# Fitting a minibinder to a thioredoxin domain

The surface this binder covers is built from helices and the loops beside them. The helices present greasy isoleucine, leucine and proline side chains, with arginine and glutamine close by, while the loops add acidic and other polar groups. It belongs to a thioredoxin domain-containing protein from unclassified Ignavibacteria.

Target sequence: MLSLTIIFSYAPGCGSPFTKNEKINASFNLINQDSSEVIFPDDFNHKVIVIGFIYTNCPDICPLTVHNMKLIQEKMKKEQKGGVEFVALSFDPERDKPYILKQYAGIREINLSNFNFLTGKKTEIDSLLNIMHVYAFPDDTTTGPGGEEFYYMTHTDRITLIDKEGKIREDYSGSHADLDKLLNDIISLL

The starting design, a 90-residue helical minibinder: MKFLKKLLKNKRIREKLEKIIKRMKKLDPIEAFNFLSSKMDLKLELGISEEDGKELAREFREEFKEKVRKNPEAMREILKDLEKIVEKYR

Predicted starting complex, target first:
Amino acid sequence: MLSLTIIFSYAPGCGSPFTKNEKINASFNLINQDSSEVIFPDDFNHKVIVIGFIYTNCPDICPLTVHNMKLIQEKMKKEQKGGVEFVALSFDPERDKPYILKQYAGIREINLSNFNFLTGKKTEIDSLLNIMHVYAFPDDTTTGPGGEEFYYMTHTDRITLIDKEGKIREDYSGSHADLDKLLNDIISLL
Amino acid sequence: MKFLKKLLKNKRIREKLEKIIKRMKKLDPIEAFNFLSSKMDLKLELGISEEDGKELAREFREEFKEKVRKNPEAMREILKDLEKIVEKYR
Repeated sequence: MLSLTIIFSYAPGCGSPFTKNEKINASFNLINQDSSEVIFPDDFNHKVIVIGFIYTNCPDICPLTVHNMKLIQEKMKKEQKGGVEFVALSFDPERDKPYILKQYAGIREINLSNFNFLTGKKTEIDSLLNIMHVYAFPDDTTTGPGGEEFYYMTHTDRITLIDKEGKIREDYSGSHADLDKLLNDIISLL
Repeated sequence: MKFLKKLLKNKRIREKLEKIIKRMKKLDPIEAFNFLSSKMDLKLELGISEEDGKELAREFREEFKEKVRKNPEAMREILKDLEKIVEKYR
């Protein structure tokens, strides 16, 4: 019969415009574009996390997702707002090695000071994707230059916002995100 | 290369393409080909429509896919040739 639960249940909508409040209760050992170990989400504790999901052999959706994240990063820098980490998680670690991710970021002129491109063991990545309800699986295969396979993957088109307590708060279309809404939502969580 | 040449009549597109070719020269050959074949990267970098990015990417793939498949290092010559084409439209 305690008022604390009732207060949270009936809090005015002005205090929580978000559709989610799911805590990430696990840690994942990943590797960034510089071959540095990253423990997700623990290494970004007390930061708002903006995470997108990519693979470098993606010809249309992933470049748009990364571009949208870059635009938000640039707007926050212009407004001199810190406390945010940008994360692009690869779900294709067999191909997306750290140096490939570094080249991917470099050609797109991504500021890596607070932007990590993550890869690692497939089991770690798949476990994180499962918790975040992100799906990716092979759709097509063609043979590429030098005999390697080219492939298209069907995957969830998403940017996810995680608050400073490690709680998933909102999902956005990666390729078609409302950038003004995303920016305002990030700022509200700082 | 017909669609590329149509786009190169626009000075802003020429300048943007020249800049991105210089950046592509720093990539591993396969990564440069992947970027050149990406309709959304072309759209974003050149400031062109999605349809034009799609057509340009398709043209680049059709023109260069087999050459790069046989020898990825051919991508270095391809970037040089693209630079020469851009220079002709100056």

All structures and binding effects here come from prediction, not experiment. Each step mutates the best design so far, called the reference, and is compared with it. Mutations always refer to the binder.

## 1. What does Ile30Val + Val68Ala do?

Predicted affinity falls sharply. In the reference, binder Ile30 rests against target Pro145, and binder Val68 grazes target Gly146. Both mutations shorten a hydrophobic side chain, which may remove support near this target loop. The variant has no reliable docked structure, so that remains a guess.

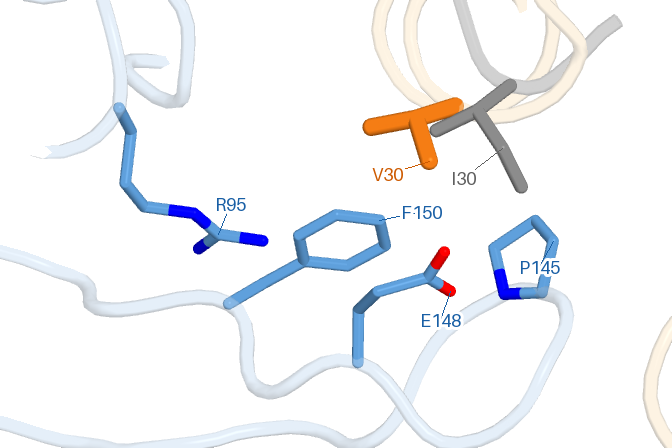
Ile30Val near target Arg95, Pro145, Glu148 and Phe150, with the old side chain gray, the new one orange and target residues blue. Here and below, any dashes link polar atoms that lie close in one sampled model; the discussion ignores those that don't recur across predictions.

## 2. How does Asp41Lys + Leu44Ile fare?

The calculation strongly disfavors it. In the binder's fourth helix, Asp41 lies against target Pro63 and forms a salt bridge with Arg108, while Leu44 meets target Leu64 and His67. Lysine would put a positive charge beside that arginine, a plausible cause. However, the variant cannot be placed with confidence, and the isoleucine may contribute.

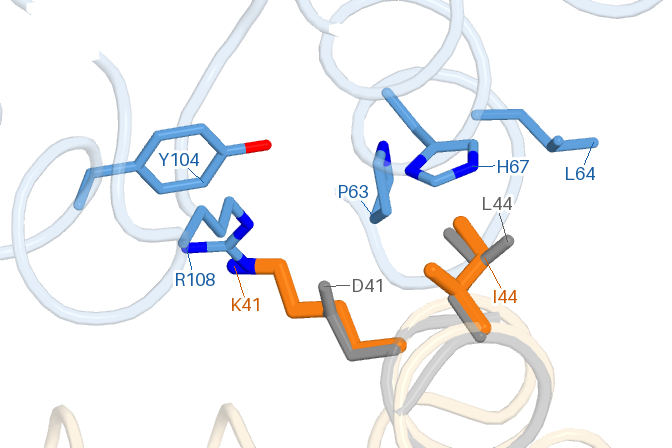
Asp41Lys + Leu44Ile laid onto the earlier design's pose, with target Pro63, Leu64, His67 and Arg108.

## 3. What happens with Glu31Leu?

Computed binding goes up. Glu31, in the binder's third helix, touched target Ile100; leucine reaches Gln103 and Tyr104 as well. These largely nonpolar surroundings probably suit leucine better than a carboxylate, which is costly to pull out of water.

The binder also shifts. Its Asn34 gains a hydrogen bond to target Asn57, its Asp28 trades side-chain contact with Gln103 for contact with Ile100, and its Lys39 loses a salt bridge to Asp60. This design becomes the reference.

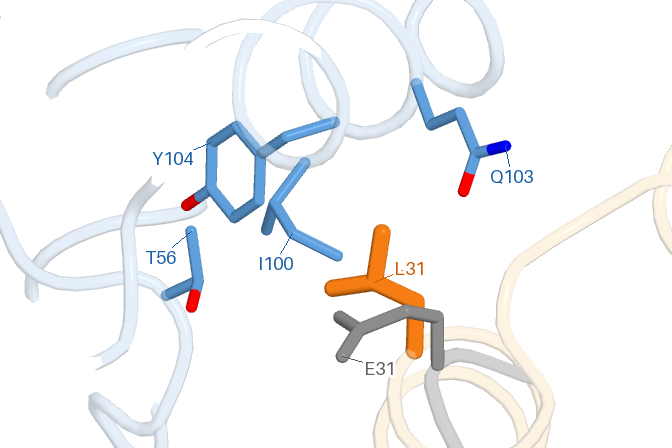
Glu31Leu among target Thr56, Ile100, Gln103 and Tyr104.

## 4. Does Lys39Arg + Leu44Phe make a difference?

Predicted affinity is essentially unchanged. Binder Arg39 adds a salt bridge and a backbone hydrogen bond to target Asp60, which lysine simply leaned on. Phe44 keeps leucine's contact with target His67 and extends to Leu64. The extra contacts bring no net benefit, and the reference stays.

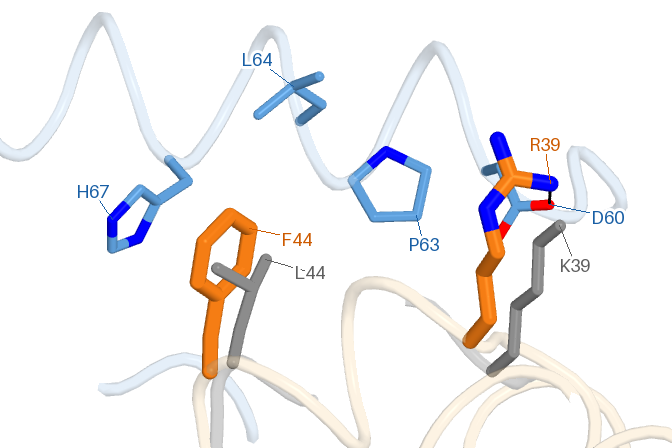
Lys39Arg + Leu44Phe beside target Asp60, Pro63, Leu64 and His67.

## 5. Where does Arg23His + Asp28Phe + Arg61Ala lead?

It scores far below the reference. Binder Arg23 had a salt bridge to target Glu109 and a hydrogen bond to the Ile107 backbone, both hard for a shorter, mostly neutral histidine to keep. Asp28, in a binder loop, touched target Ile100 and made a backbone hydrogen bond with Gln103. Arg61 had no lasting target contact. With no trustworthy model of the variant complex, the effects cannot be separated.

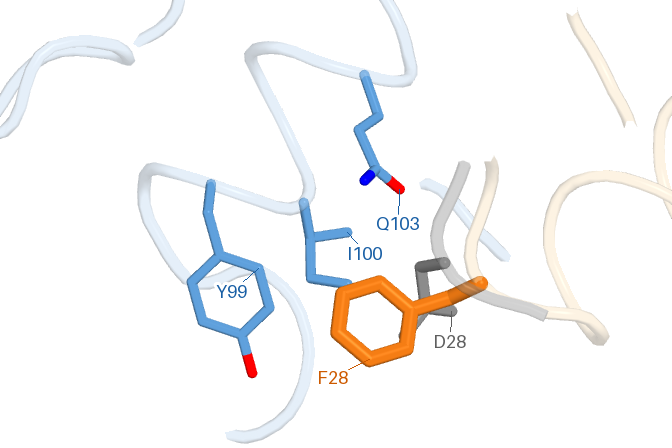
Asp28Phe near target Tyr99, Ile100 and Gln103.

## 6. What is the effect of Leu31Tyr?

Computed binding drops steeply, and no convincing bound arrangement emerges. Binder Leu31 sits among target Ile100, Gln103 and Tyr104. Tyrosine's long, rigid ring may not fit there, and its hydroxyl would need a partner. This time the loss belongs to a single mutation.

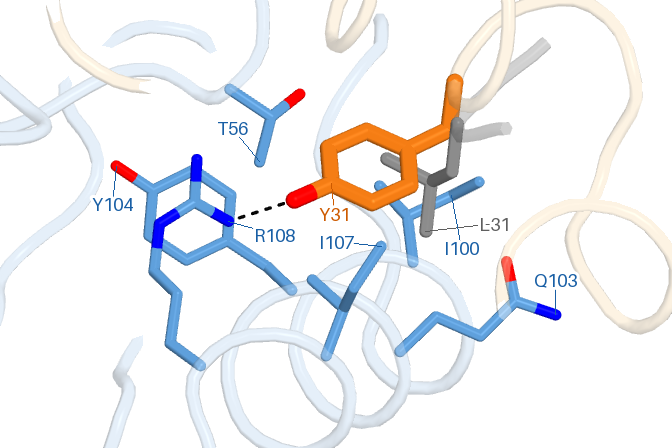
Leu31Tyr with target Ile100, Gln103, Tyr104 and their neighbors.

## 7. What comes of Phe33Tyr + Phe35Ala + Leu44Pro?

Predicted affinity falls a long way. Binder Phe35 covered target Ile107 and Arg108, and alanine has no ring to do that with. Proline replaces the leucine touching target His67 and is likely to distort the binder's fourth helix. Phe33 had no persistent target contact. The variant's placement is too uncertain to show which change matters most.

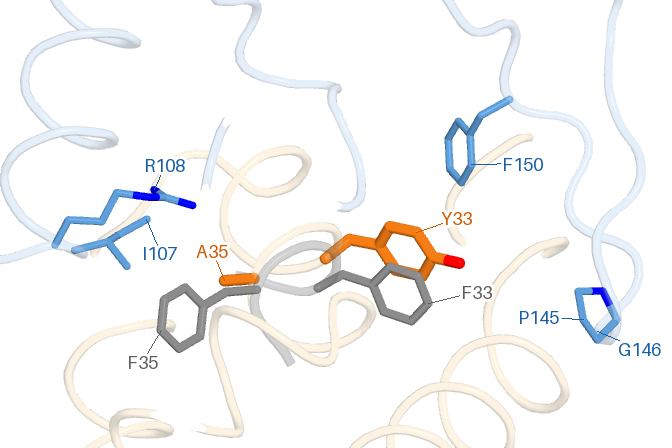
Phe35Ala + Phe33Tyr with target Ile107, Arg108, Pro145 and Phe150.

## 8. How about Arg23Trp + Glu45Asp?

The pair is disfavored by the calculation. Binder Trp23 lies against target Gly106 and Ile107, but gives up arginine's salt bridge to Glu109 and hydrogen bond to the Ile107 backbone. Position 45 only brushes the target with either acid. The likelier explanation is that aromatic contact does not repay the lost polar bonds.

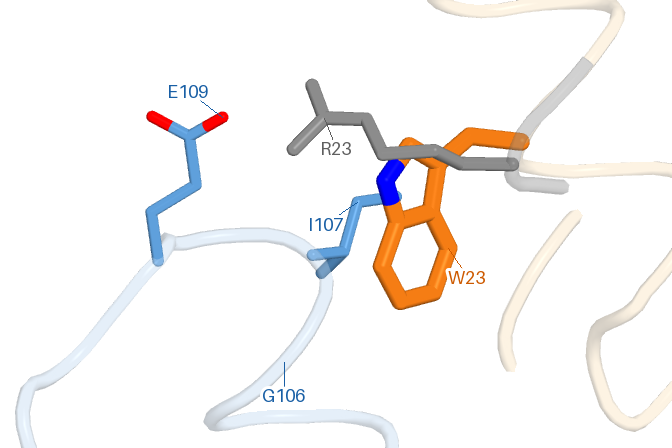
Arg23Trp beside target Gly106, Ile107 and Glu109.

## 9. What does Lys26Glu + Leu27Phe + Ser37Ile change?

Computed binding goes down. Binder Phe27 keeps leucine's contacts with target Gln103 and Ile107 and adds Gly106, while Ile37 newly reaches Pro59. Glu26 loses lysine's faint contact with Gln103. The binder also moves, drawing its Asp28 off target Ile100 and its Lys39 off Asp60. The added bulk may unsettle the fit elsewhere.

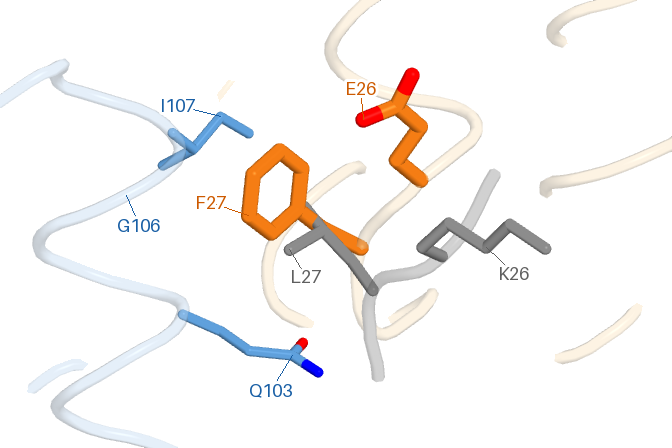
Leu27Phe + Lys26Glu near target Gln103, Gly106 and Ile107.

## 10. What follows from Lys39Arg + Met40Ser + Asp41Glu?

The variant scores about level with the reference, which is retained. Binder Arg39 again bridges to target Asp60. Ser40 keeps methionine's backbone hydrogen bond to Asp60, adds another through its side chain and touches Leu64. Glu41 preserves the contacts with target Pro63 and Arg108. Once more, extra bonds to Asp60 yield no overall gain, perhaps because water already serves that acid well.

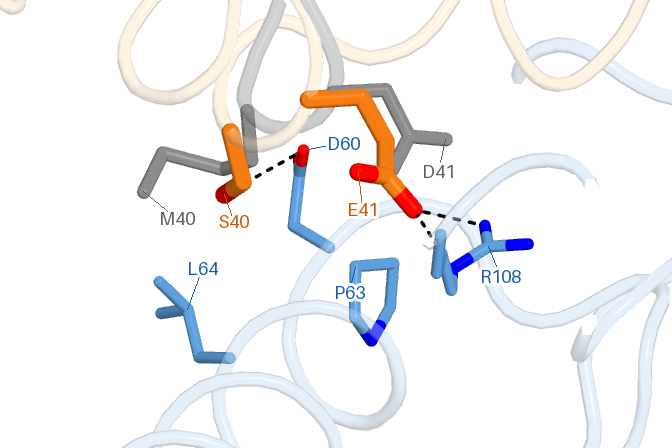
Met40Ser + Asp41Glu with target Asp60, Pro63, Leu64 and Arg108.

## 11. How does Leu31Phe compare?

It is heavily disfavored by the calculation, with no dependable binding geometry. Phenylalanine lacks tyrosine's hydroxyl, so that group alone cannot explain step 6. The space among target Ile100, Gln103 and Tyr104 seems to accommodate a branched leucine but neither aromatic ring.

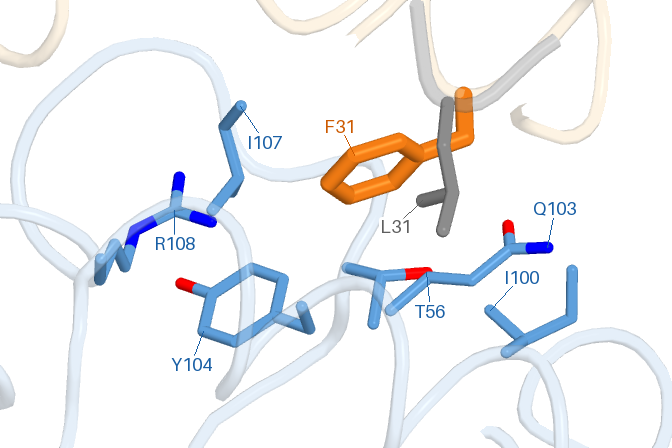
Leu31Phe with target Ile100, Gln103, Tyr104 and their neighbors.

## 12. What happens with Ile30Val + Asp41Glu?

Predicted affinity falls. Binder position 30 skims target Asn57 before and after, and Glu41 retains aspartate's contact with Pro63 and salt bridge to Arg108. The contacts offer no explanation. Glu41 appeared in step 10 without a net loss, which casts some suspicion on valine, but neither mutation is tested alone.

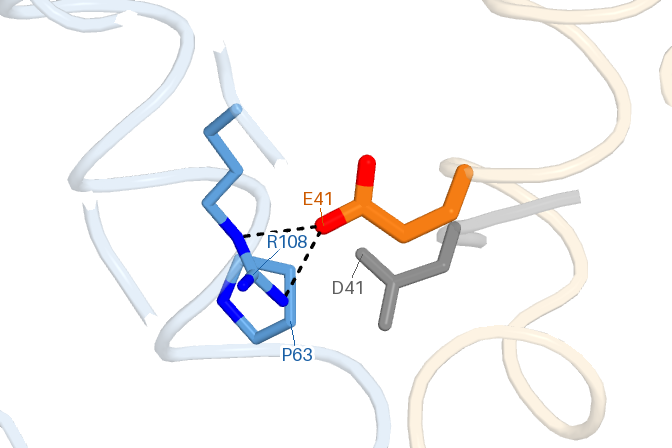
Asp41Glu beside target Pro63 and Arg108.

## 13. What does Asn34Glu + Arg69Leu do?

Computed binding goes down a great deal. Binder Glu34 still touches target Asn57 but loses asparagine's hydrogen bond to it. Leu69, in the fifth helix, reaches target Phe150, where arginine had no stable contact. Holding a charge against the target loop without that bond may cost more than the new hydrophobic contact returns.

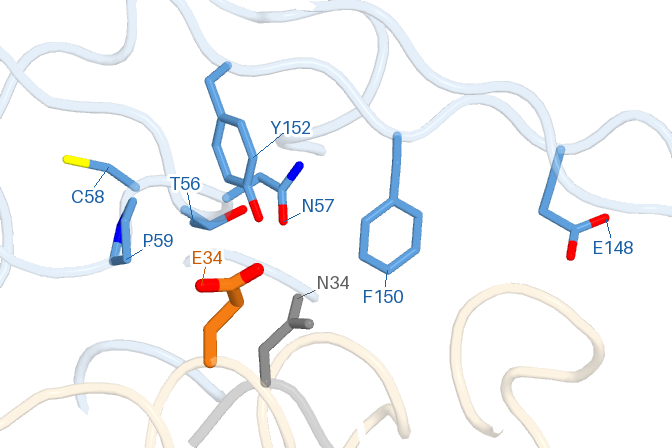
Asn34Glu with target Thr56, Asn57, Pro59 and nearby residues.

## 14. How does Met24Leu + Met40Glu turn out?

Predicted affinity rises. Binder Leu24, in the second helix, touches target Ile107 just as methionine did. Position 40 leaves target Asp60, giving up a backbone hydrogen bond, and settles against Leu64 as glutamate.

Elsewhere, binder Ile20 gains contact with target Ile107, and Asn34 bonds to the Thr56 backbone. Binder Arg23 and Phe35 lose close packing with Glu109 and Arg108, respectively. Better coverage of Ile107 may help, though neither mutation can take sole credit. Both enter the reference.

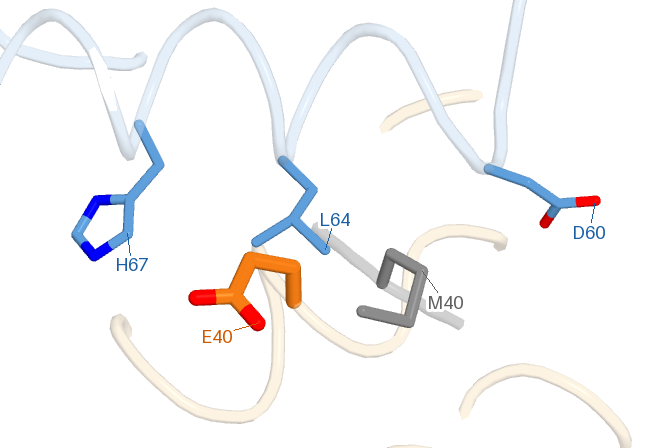
Met40Glu near target Asp60, Leu64 and His67.

## 15. What is the result of Glu18Lys + Val68Ile + Ile85Asp?

The calculation favors it. Binder Ile68 reaches target Phe150, which the shorter valine did not. Positions 18 and 85 have no sustained target contact before or after. Binder Asp28 also gains a salt bridge to target Arg95, and Ile30 now rests against that arginine. These contacts could explain the gain, although indirect effects of the other mutations remain possible. All three are carried forward.

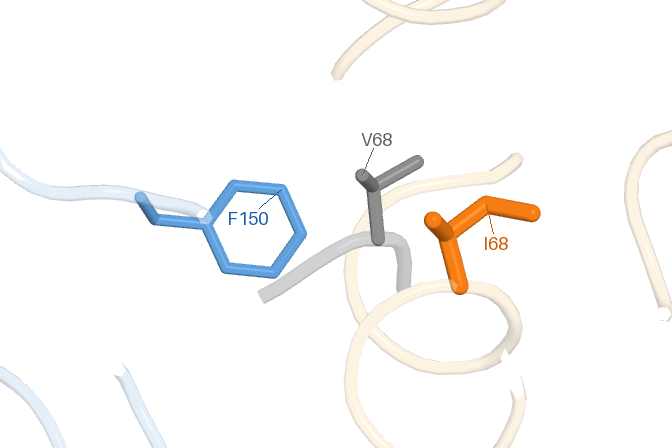
Val68Ile beside target Phe150.

## 16. Where does Asn10Ser + Asp41Ser + Met75Ile land?

It scores far below the reference. Binder Ser41 exchanges the salt bridge to target Arg108 for a hydrogen bond and loses Pro63. Positions 10 and 75 have no regular target contact either way. Binder Ser38 and the Glu40 backbone gain hydrogen bonds to target Asp60, but Glu40's negative charge now lies close to that acid, and the Arg95 contacts disappear. Poorer charge matching is a reasonable explanation.

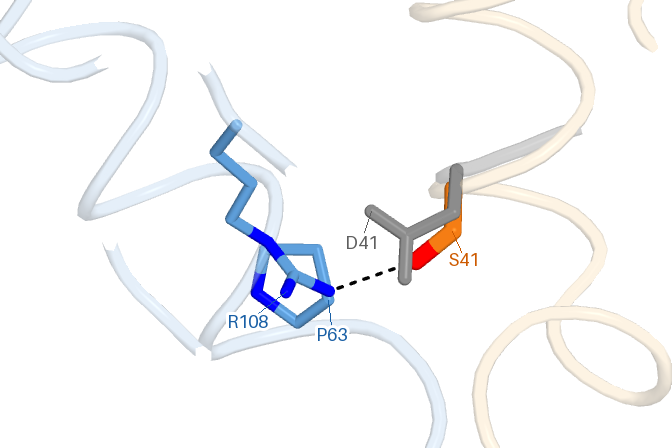
Asp41Ser with target Pro63 and Arg108.

## 17. What does Leu27Asn + Asp28Glu + Glu40Lys bring?

Predicted affinity falls sharply, leaving the bound position unresolved. Asparagine makes binder position 27 polar where leucine covered target Gln103 and Ile107. Glutamate lengthens the loop residue that met target Arg95, Ile100 and Gln103, and lysine reverses the charge beside target Leu64. Any of these could be responsible.

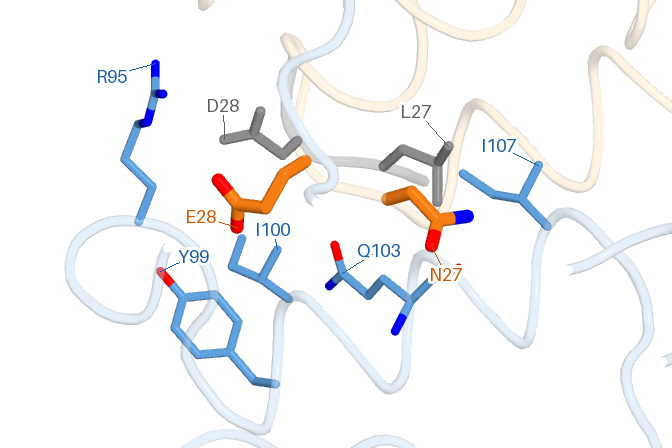
Asp28Glu + Leu27Asn near target Arg95, Ile100, Gln103 and Ile107.

## What the target asks of a binder

The best design is the one from step 15, carrying Glu18Lys + Met24Leu + Glu31Leu + Met40Glu + Val68Ile + Ile85Asp. Its predicted affinity is far above the starting design's, and its interface is modelled with confidence.

Final sequence: MKFLKKLLKNKRIREKLKKIIKRLKKLDPILAFNFLSSKEDLKLELGISEEDGKELAREFREEFKEKIRKNPEAMREILKDLEKDVEKYR

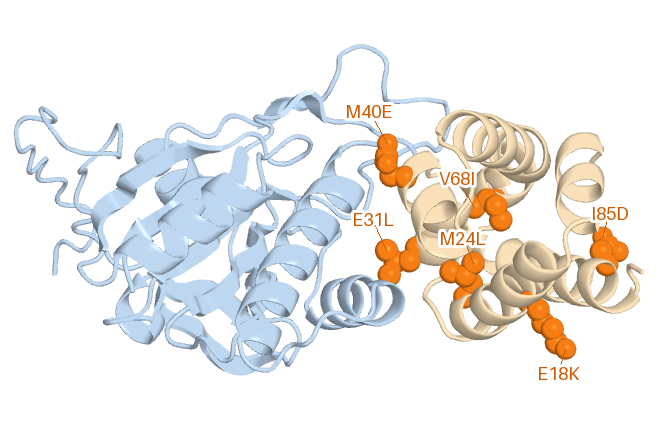
The final complex, with the target pale blue, the binder pale orange and side chains that differ from the start as orange spheres.

The predictions favor a hydrophobic center. The clearest evidence is for leucine at binder position 31, against target Thr56, Ile100, Gln103 and Tyr104. Binder Ile20, Leu24, Leu27 and Phe35 cover target Ile107. Farther out, binder Leu44 meets His67, while Phe33, Ile68 and Arg69 gather on Phe150.

Around that center, the favored designs match the target's polar groups: an acid at binder position 41 for Arg108, Arg23 for Glu109, Asp28 for Arg95 and Asn34 for Asn57. These preferences are less certain, since they rest on combined mutations.

The calculations argue against tyrosine or phenylalanine at position 31 and, more tentatively, against shortening Ile30, stripping Phe35 of its ring or removing those polar partners. Extra bonds to target Asp60 bring no net predicted gain in the combinations tried.